A helical minibinder against a Flavobacteriaceae polyketide cyclase family protein

The starting design is an 85-residue helical minibinder that sits against a largely hydrophobic, lysine-bordered surface of a Flavobacteriaceae protein from the polyketide cyclase / dehydrase and lipid transport family. The structures and effects on binding described here all come from prediction, so they are presumably reasonable guesses, but none has been measured.

Target sequence: MTKLKAPLQLDQKIIINASVEEVWEVFNDQSLLTKWTQDVQNSKFDEKMASPGQLRRNECIVNGKKGTIETRCVDMKGKDRAEFIVERDSFGMTKMLVDMSFASELRKVSDEKTEFSMLSHYTPKNLLLKLMNPFIQKKMGKEVEIMLNGLKNYIEKGETNKLNPMNN

Starting binder: MSFLDLFEFLVEGMSAAQLRDLKASLKLFVSFVKEDDGDGDDTEAFLAFLNGDDDDDDDFFDIEAFEREMTRIIDRALEAAEDED

Modelled complex:
Amino acid sequence: MTKLKAPLQLDQKIIINASVEEVWEVFNDQSLLTKWTQDVQNSKFDEKMASPGQLRRNECIVNGKKGTIETRCVDMKGKDRAEFIVERDSFGMTKMLVDMSFASELRKVSDEKTEFSMLSHYTPKNLLLKLMNPFIQKKMGKEVEIMLNGLKNYIEKGETNKLNPMNN
Amino acid sequence: MSFLDLFEFLVEGMSAAQLRDLKASLKLFVSFVKEDDGDGDDTEAFLAFLNGDDDDDDDFFDIEAFEREMTRIIDRALEAAEDED
């Protein structure tokens, strides 16, 4: 049973040439977000490893603009799935998208190959944004793709993801 | 029927509160569109979607003109909604 209220909008997958354990440890280690993401400049959290109930406050620079995103882990099922709610942001996203949230899913492909999925959930706030949803999906999809490639490159090659996100 | 004609039909009869919410959301959406201006692909996809057409050569789309026309439609609907009160 998922704790995420909004419908699934995007399901994006990438293959990472590492074990499920390795991918899980990097993704859920909140101290590593600044290393593998392009946009997160600082992350404040109570515990290194994400767990249900924890709030994470990220300071971000997106297209030269500074802002914040606050995300709460709301569920975690072994090393298979984690669920997060975006509670607040300064970029206007939570004002346009109700119950903005996401899940990560890991599937073992082989001992050294993992399928990592990012599942994006939200409900457009009103008629206008529902009509614009295909554009919102496309733009959000590009940002998620950059994030996924950053994770892959960090795990496989040890590369930090700065202002040059396309390192594959 | 053009996208603008459809939008005008859909907002007909909405309350003033709903229309003000649409207007606020339009401003946020236009700001969101303008922030992603380093690559022309998003603009082409937006134009294709709005026109119901897969024509990538439409280079005279103007997001500011779009905002003006959408705002005009919303404001006309607001005027009608407030006059009935």

The binder's second helix runs through the middle of the site. Its F29 lies against target L129, M132 and F135, and its F32 reaches target M93, M96, F135, I136 and K139. Binder F3 and L10 on the first helix, and F46, F49 and L50 on the third, flank this core. Around the edge, binder D21, E35 and D42 pair with target K125, K65 and K142, respectively. Each design below is compared with the parent, meaning the best design up to that point.

We begin with D21E, a large predicted regression from the parent. Binder D21 forms a salt bridge with target K125 and a hydrogen bond to N126, whereas the glutamate version cannot be placed reliably on the target. The charge is unchanged, so I suspect the extra methylene carries the carboxylate past the spot where it can serve both partners.

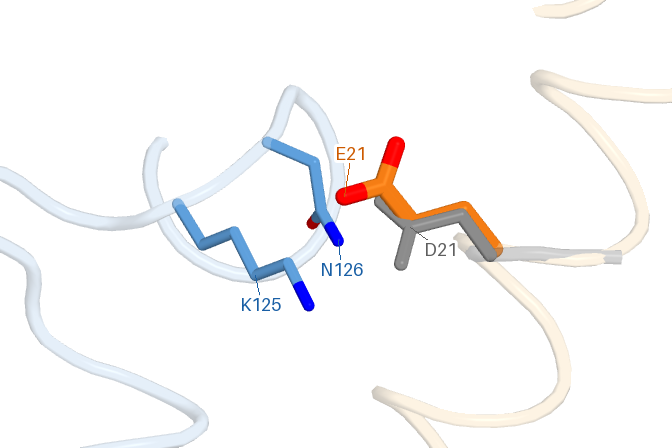
D21E beside target K125 and N126, with the old side chain in gray, the new one in orange and target residues in blue. Throughout, dashed lines are the polar contacts of just the one model drawn; the discussion ignores those that don't recur across predictions.

With D36G, the complex is predicted to be more tightly bound. In the binder loop after the second helix, D36 rests against target K139, while G36 makes a backbone hydrogen bond to that lysine. Binder F66 and M70 also come into contact with target M132 and L128, respectively. Glycine's conformational freedom may let the loop settle closer. This design becomes the parent.

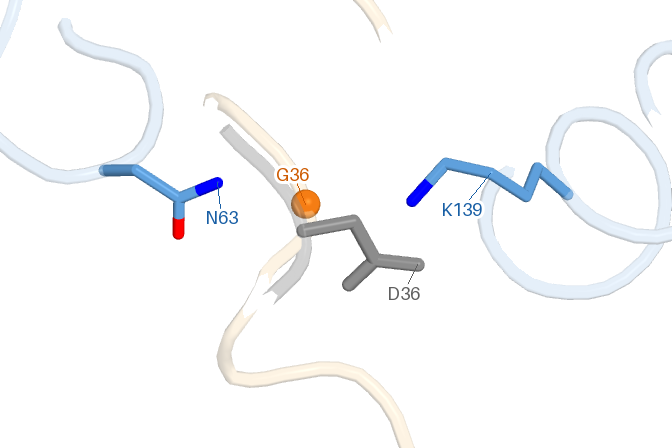
D36G with target N63 and K139.

The way I see it, F29W is a large loss for predicted binding. In the parent, binder F29 nestles among target L129, M132, F135 and I136. With tryptophan the model finds no convincing arrangement of the complex, probably because the indole is too big for that space.

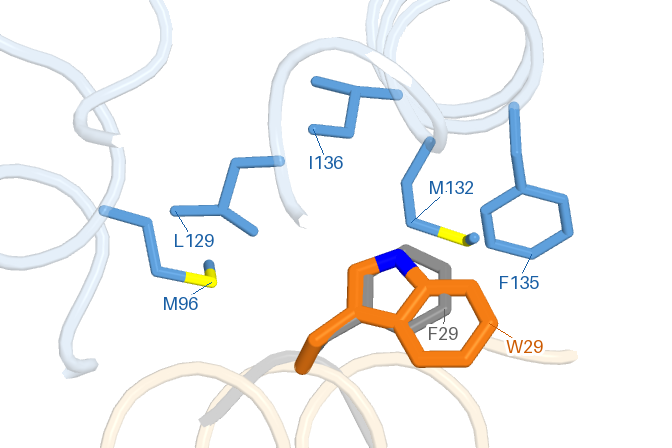
F29W among target M96, L129, M132, F135 and I136.

Next is L10F, a steep computed drop from the parent. Binder L10 leans on target L127 and L131, and with phenylalanine the binder's placement becomes uncertain. Both side chains are hydrophobic, so the likelier trouble is fitting a broad, rigid ring against those leucines.

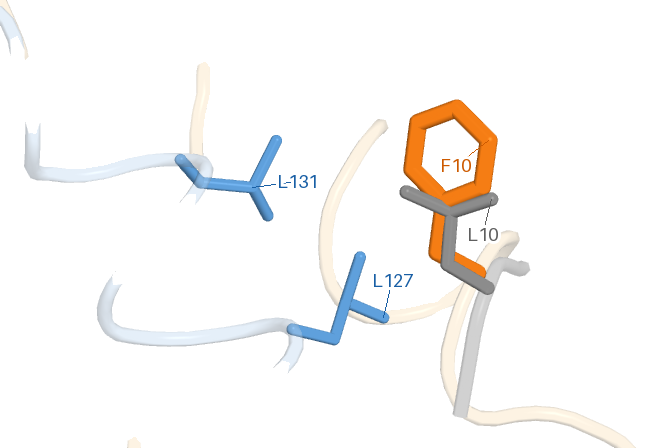
L10F next to target L127 and L131.

With D21Q, the modelled complex seems far more loosely bound. Glutamine gives up the charge that pairs with target K125, and again no dependable binding mode emerges. Since glutamate keeps the charge and also fares badly, aspartate's short reach to K125 and N126 probably matters.

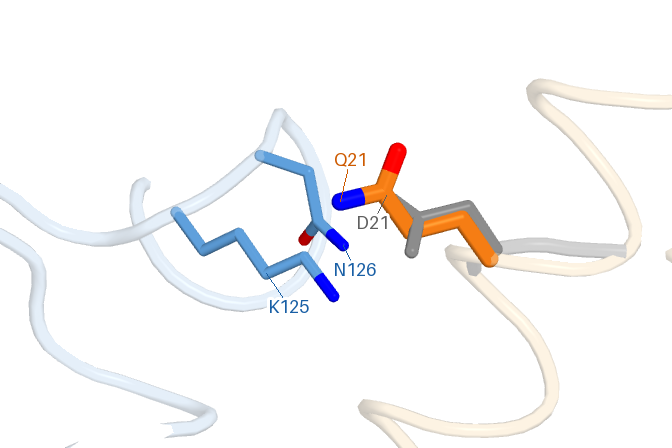
D21Q laid onto the earlier design's pose, with target K125 and N126.

I read L50Y as a major loss for predicted binding. Binder L50 touches target M132, but the tyrosine finds no lasting partner, and binder M70 loses target L128. A bulky ring with a polar tip may disturb how the binder's helices sit at this edge.

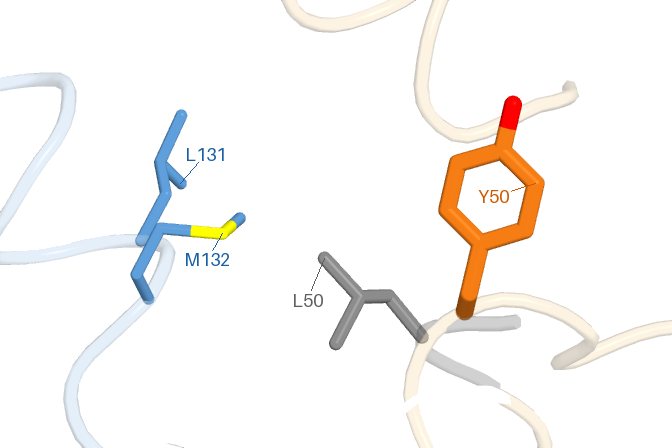
L50Y near target L131 and M132.

F32L comes out as a large predicted step down from the parent. Binder F32 spans target M93, M96, F135, I136 and K139, of which leucine keeps only M96. Binder F29 also loses target L129 and I136, and M70 loses L128, although L22 picks up L127. Leucine appears too small to bridge the two target helices here, and the neighboring packing suffers with it.

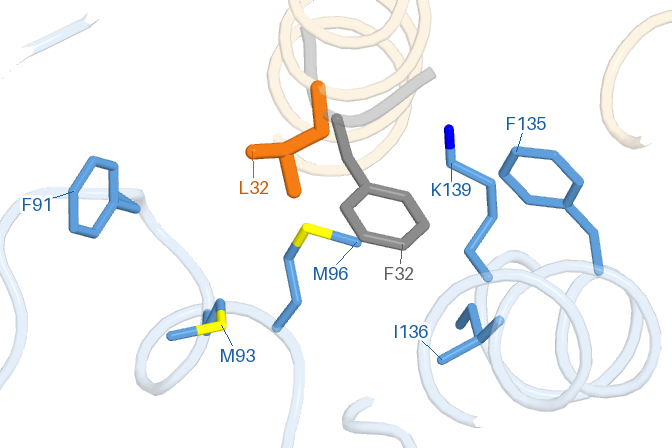
F32L with target F91, M93, M96, F135, I136 and K139.

With L10I, the complex is expected to be much more loosely bound. Isoleucine holds on to target L127 but lets go of L131. Binder M14, F29 and F66 lose target L127, I136 and M132, respectively. The volume is the same, so branching closer to the backbone is the probable cause. Together with the phenylalanine result, this suggests that the position is particular about shape.

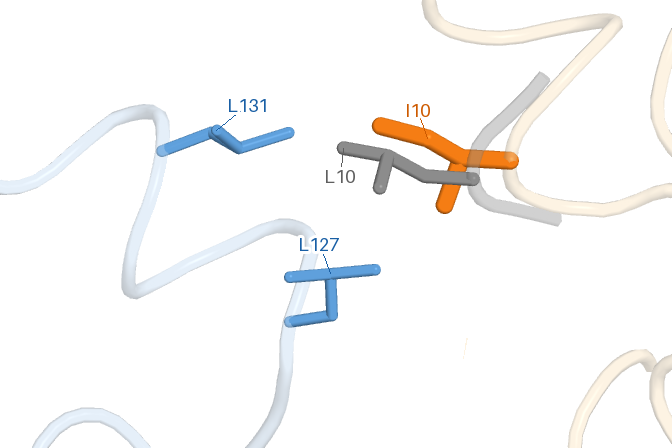
L10I beside target L127 and L131.

To my eye, F29I is a heavy loss for computed binding. Isoleucine retains target M132 and I136 but no longer reaches L129 or F135. Binder F49 gains target M132, while F66 and M70 lose M132 and L128. Where tryptophan is probably too large, isoleucine seems to leave the space underfilled.

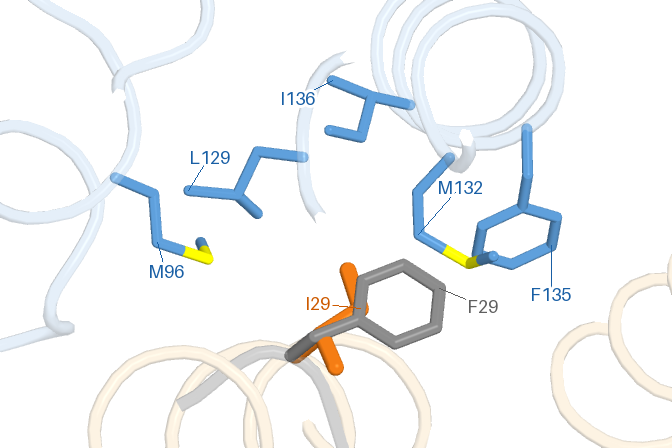
F29I among target M96, L129, M132, F135 and I136.

Then comes L6R, a large predicted improvement on the parent. Neither leucine nor arginine at this position on the binder's first helix makes a sustained contact with the target. The changes are elsewhere: binder F49 gains target M132 and F135, while L10 loses L131, F66 loses M132, and E35 loses its backbone hydrogen bond to N63. These shifts do not readily explain the gain. Arginine might favor a slightly different arrangement of this very acidic binder's helices, but that is conjecture. The parent now carries L6R+D36G.

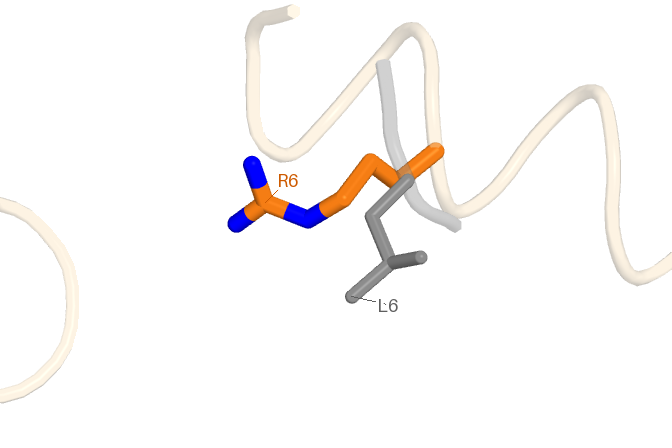
L6R, with no target residue close enough to be drawn.

With L50V, the modelled complex seems just as tightly bound. In this parent, binder L50 only grazes target M132, and valine does the same. A smaller aliphatic residue is apparently acceptable where tyrosine, in the earlier parent, is not. The parent is kept.

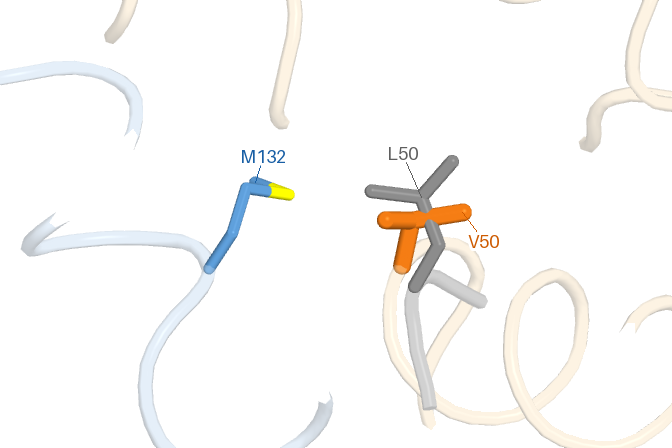
L50V near target M132.

As I see it, E35A is a non-event for predicted binding. By now binder E35 engages the target through a backbone hydrogen bond to K139, which alanine preserves, and V33 adds another to the same lysine. The glutamate side chain seems dispensable, but the mutation is not carried forward.

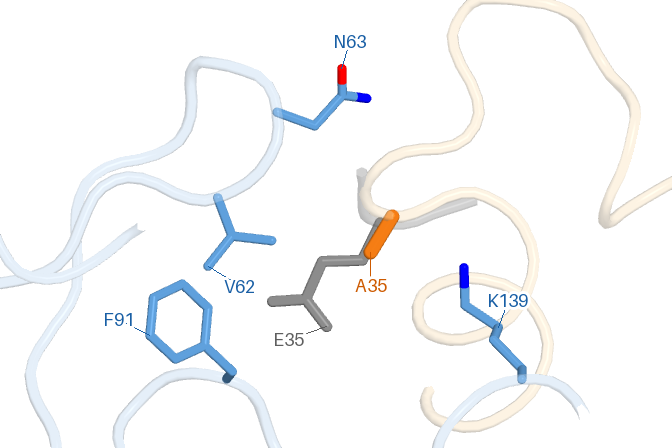
E35A with target V62, N63, F91 and K139.

A24E registers no real computed change from the parent. Binder A24 has no regular partner on the target, and glutamate merely brushes K125. Putting an acid near a lysine is evidently not enough when no salt bridge forms.

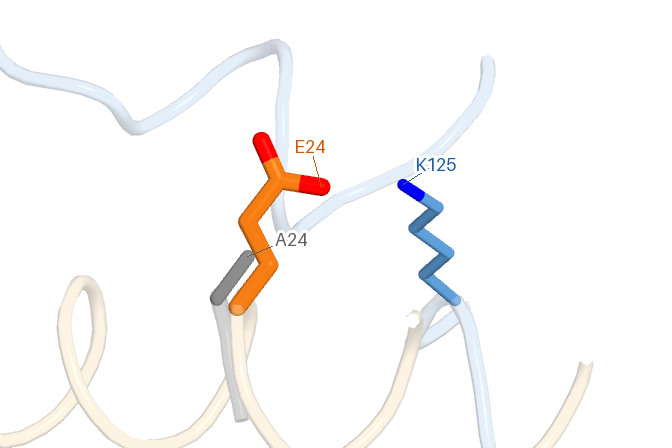
A24E beside target K125.

With F29M, the complex is predicted to be far more loosely bound. Methionine reaches the same target residues as phenylalanine, L129, M132, F135 and I136, and binder L50 and F66 even gain contact with M132. The contacts alone therefore do not explain the drop. My inference from all the substitutions here is that the site needs the size and rigid, flat face of a phenyl ring.

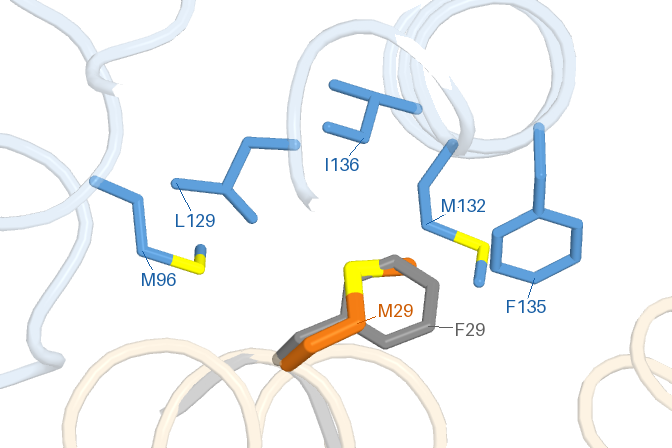
F29M among target M96, L129, M132, F135 and I136.

I take F7W to be neutral for predicted binding. Binder F7 only skims target L128 and L131, and tryptophan settles against them more fully. There seems to be room for a larger ring on this flank, but the added contact brings no clear benefit, so F7 stays.

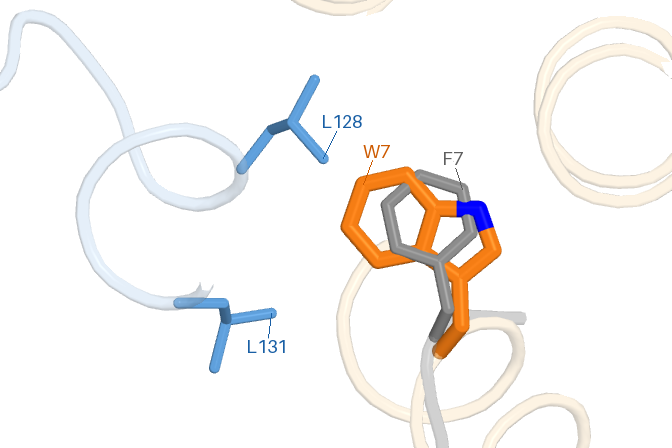
F7W against target L128 and L131.

D83A leaves computed binding level with the parent. The position lies near the end of the binder's fourth helix, and neither residue engages the target, which is consistent with the charge making little difference.

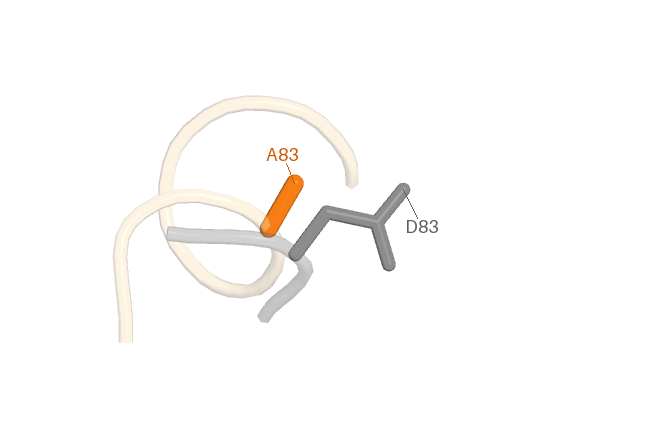
D83A, with no target residue near enough to appear.

With F32Y, the modelled complex seems about as tightly bound as before. Tyrosine keeps target M93, M96 and K139 but loses I136. Set beside the leucine result, this suggests that the aromatic ring is what counts and that a hydroxyl can be accommodated. The parent again stands.

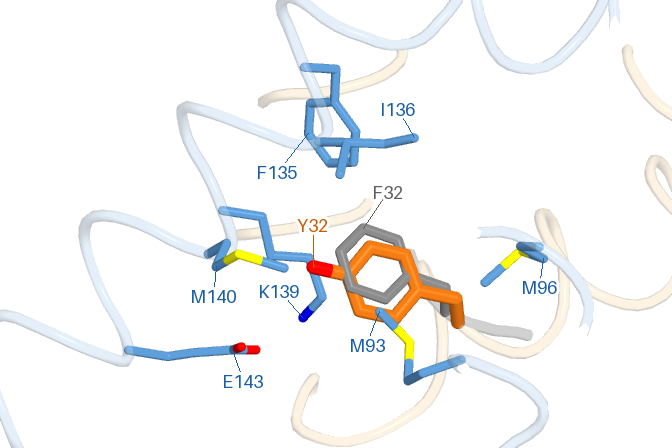
F32Y with target M93, M96, F135, I136, K139, M140 and E143.

The best design overall is L6R+D36G, which has a confidently modelled interface and is predicted to bind far better than the starting design.

Final binder: MSFLDRFEFLVEGMSAAQLRDLKASLKLFVSFVKEGDGDGDDTEAFLAFLNGDDDDDDDFFDIEAFEREMTRIIDRALEAAEDED

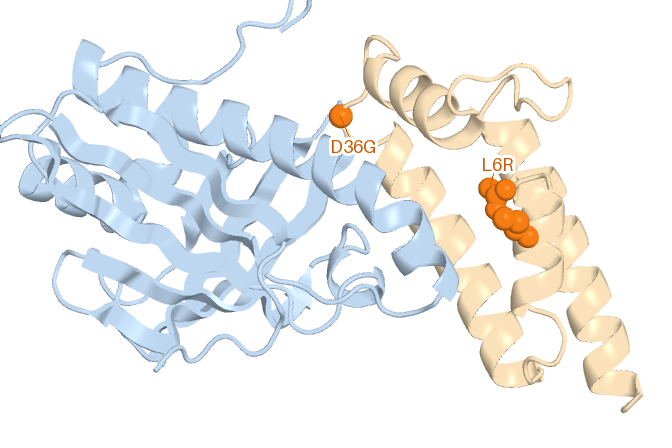
The whole final complex, with the target in pale blue, the binder in pale orange and the side chains that differ from the start as orange spheres.

For this target, the predictions favor an aromatic core on the binder's second helix: phenylalanine at 29 against target L129, M132, F135 and I136, and phenylalanine or tyrosine at 32 against target M93, M96 and K139. They favor leucine at binder position 10, beside target L127, and a short acid, aspartate, at 21 for target K125 and N126. Binder F46 and F49 cover target M132 and F135, and D42 pairs with target K139 and K142, though these positions are untested by mutation. Glycine at 36 and arginine at 6 are both favored, the latter apparently indirectly.

The modelled interface tolerates the changes tried at binder positions 7, 24, 35 and 83, as well as valine at 50, without rewarding them. The predictions argue against lengthening the side chain at 21, swapping the leucine at 10 for a ring or a β-branched residue, using a larger or nonaromatic residue at 29, shrinking 32 to leucine, or putting tyrosine at 50. At the central positions, the exact shape of a side chain appears to matter as much as its chemical class.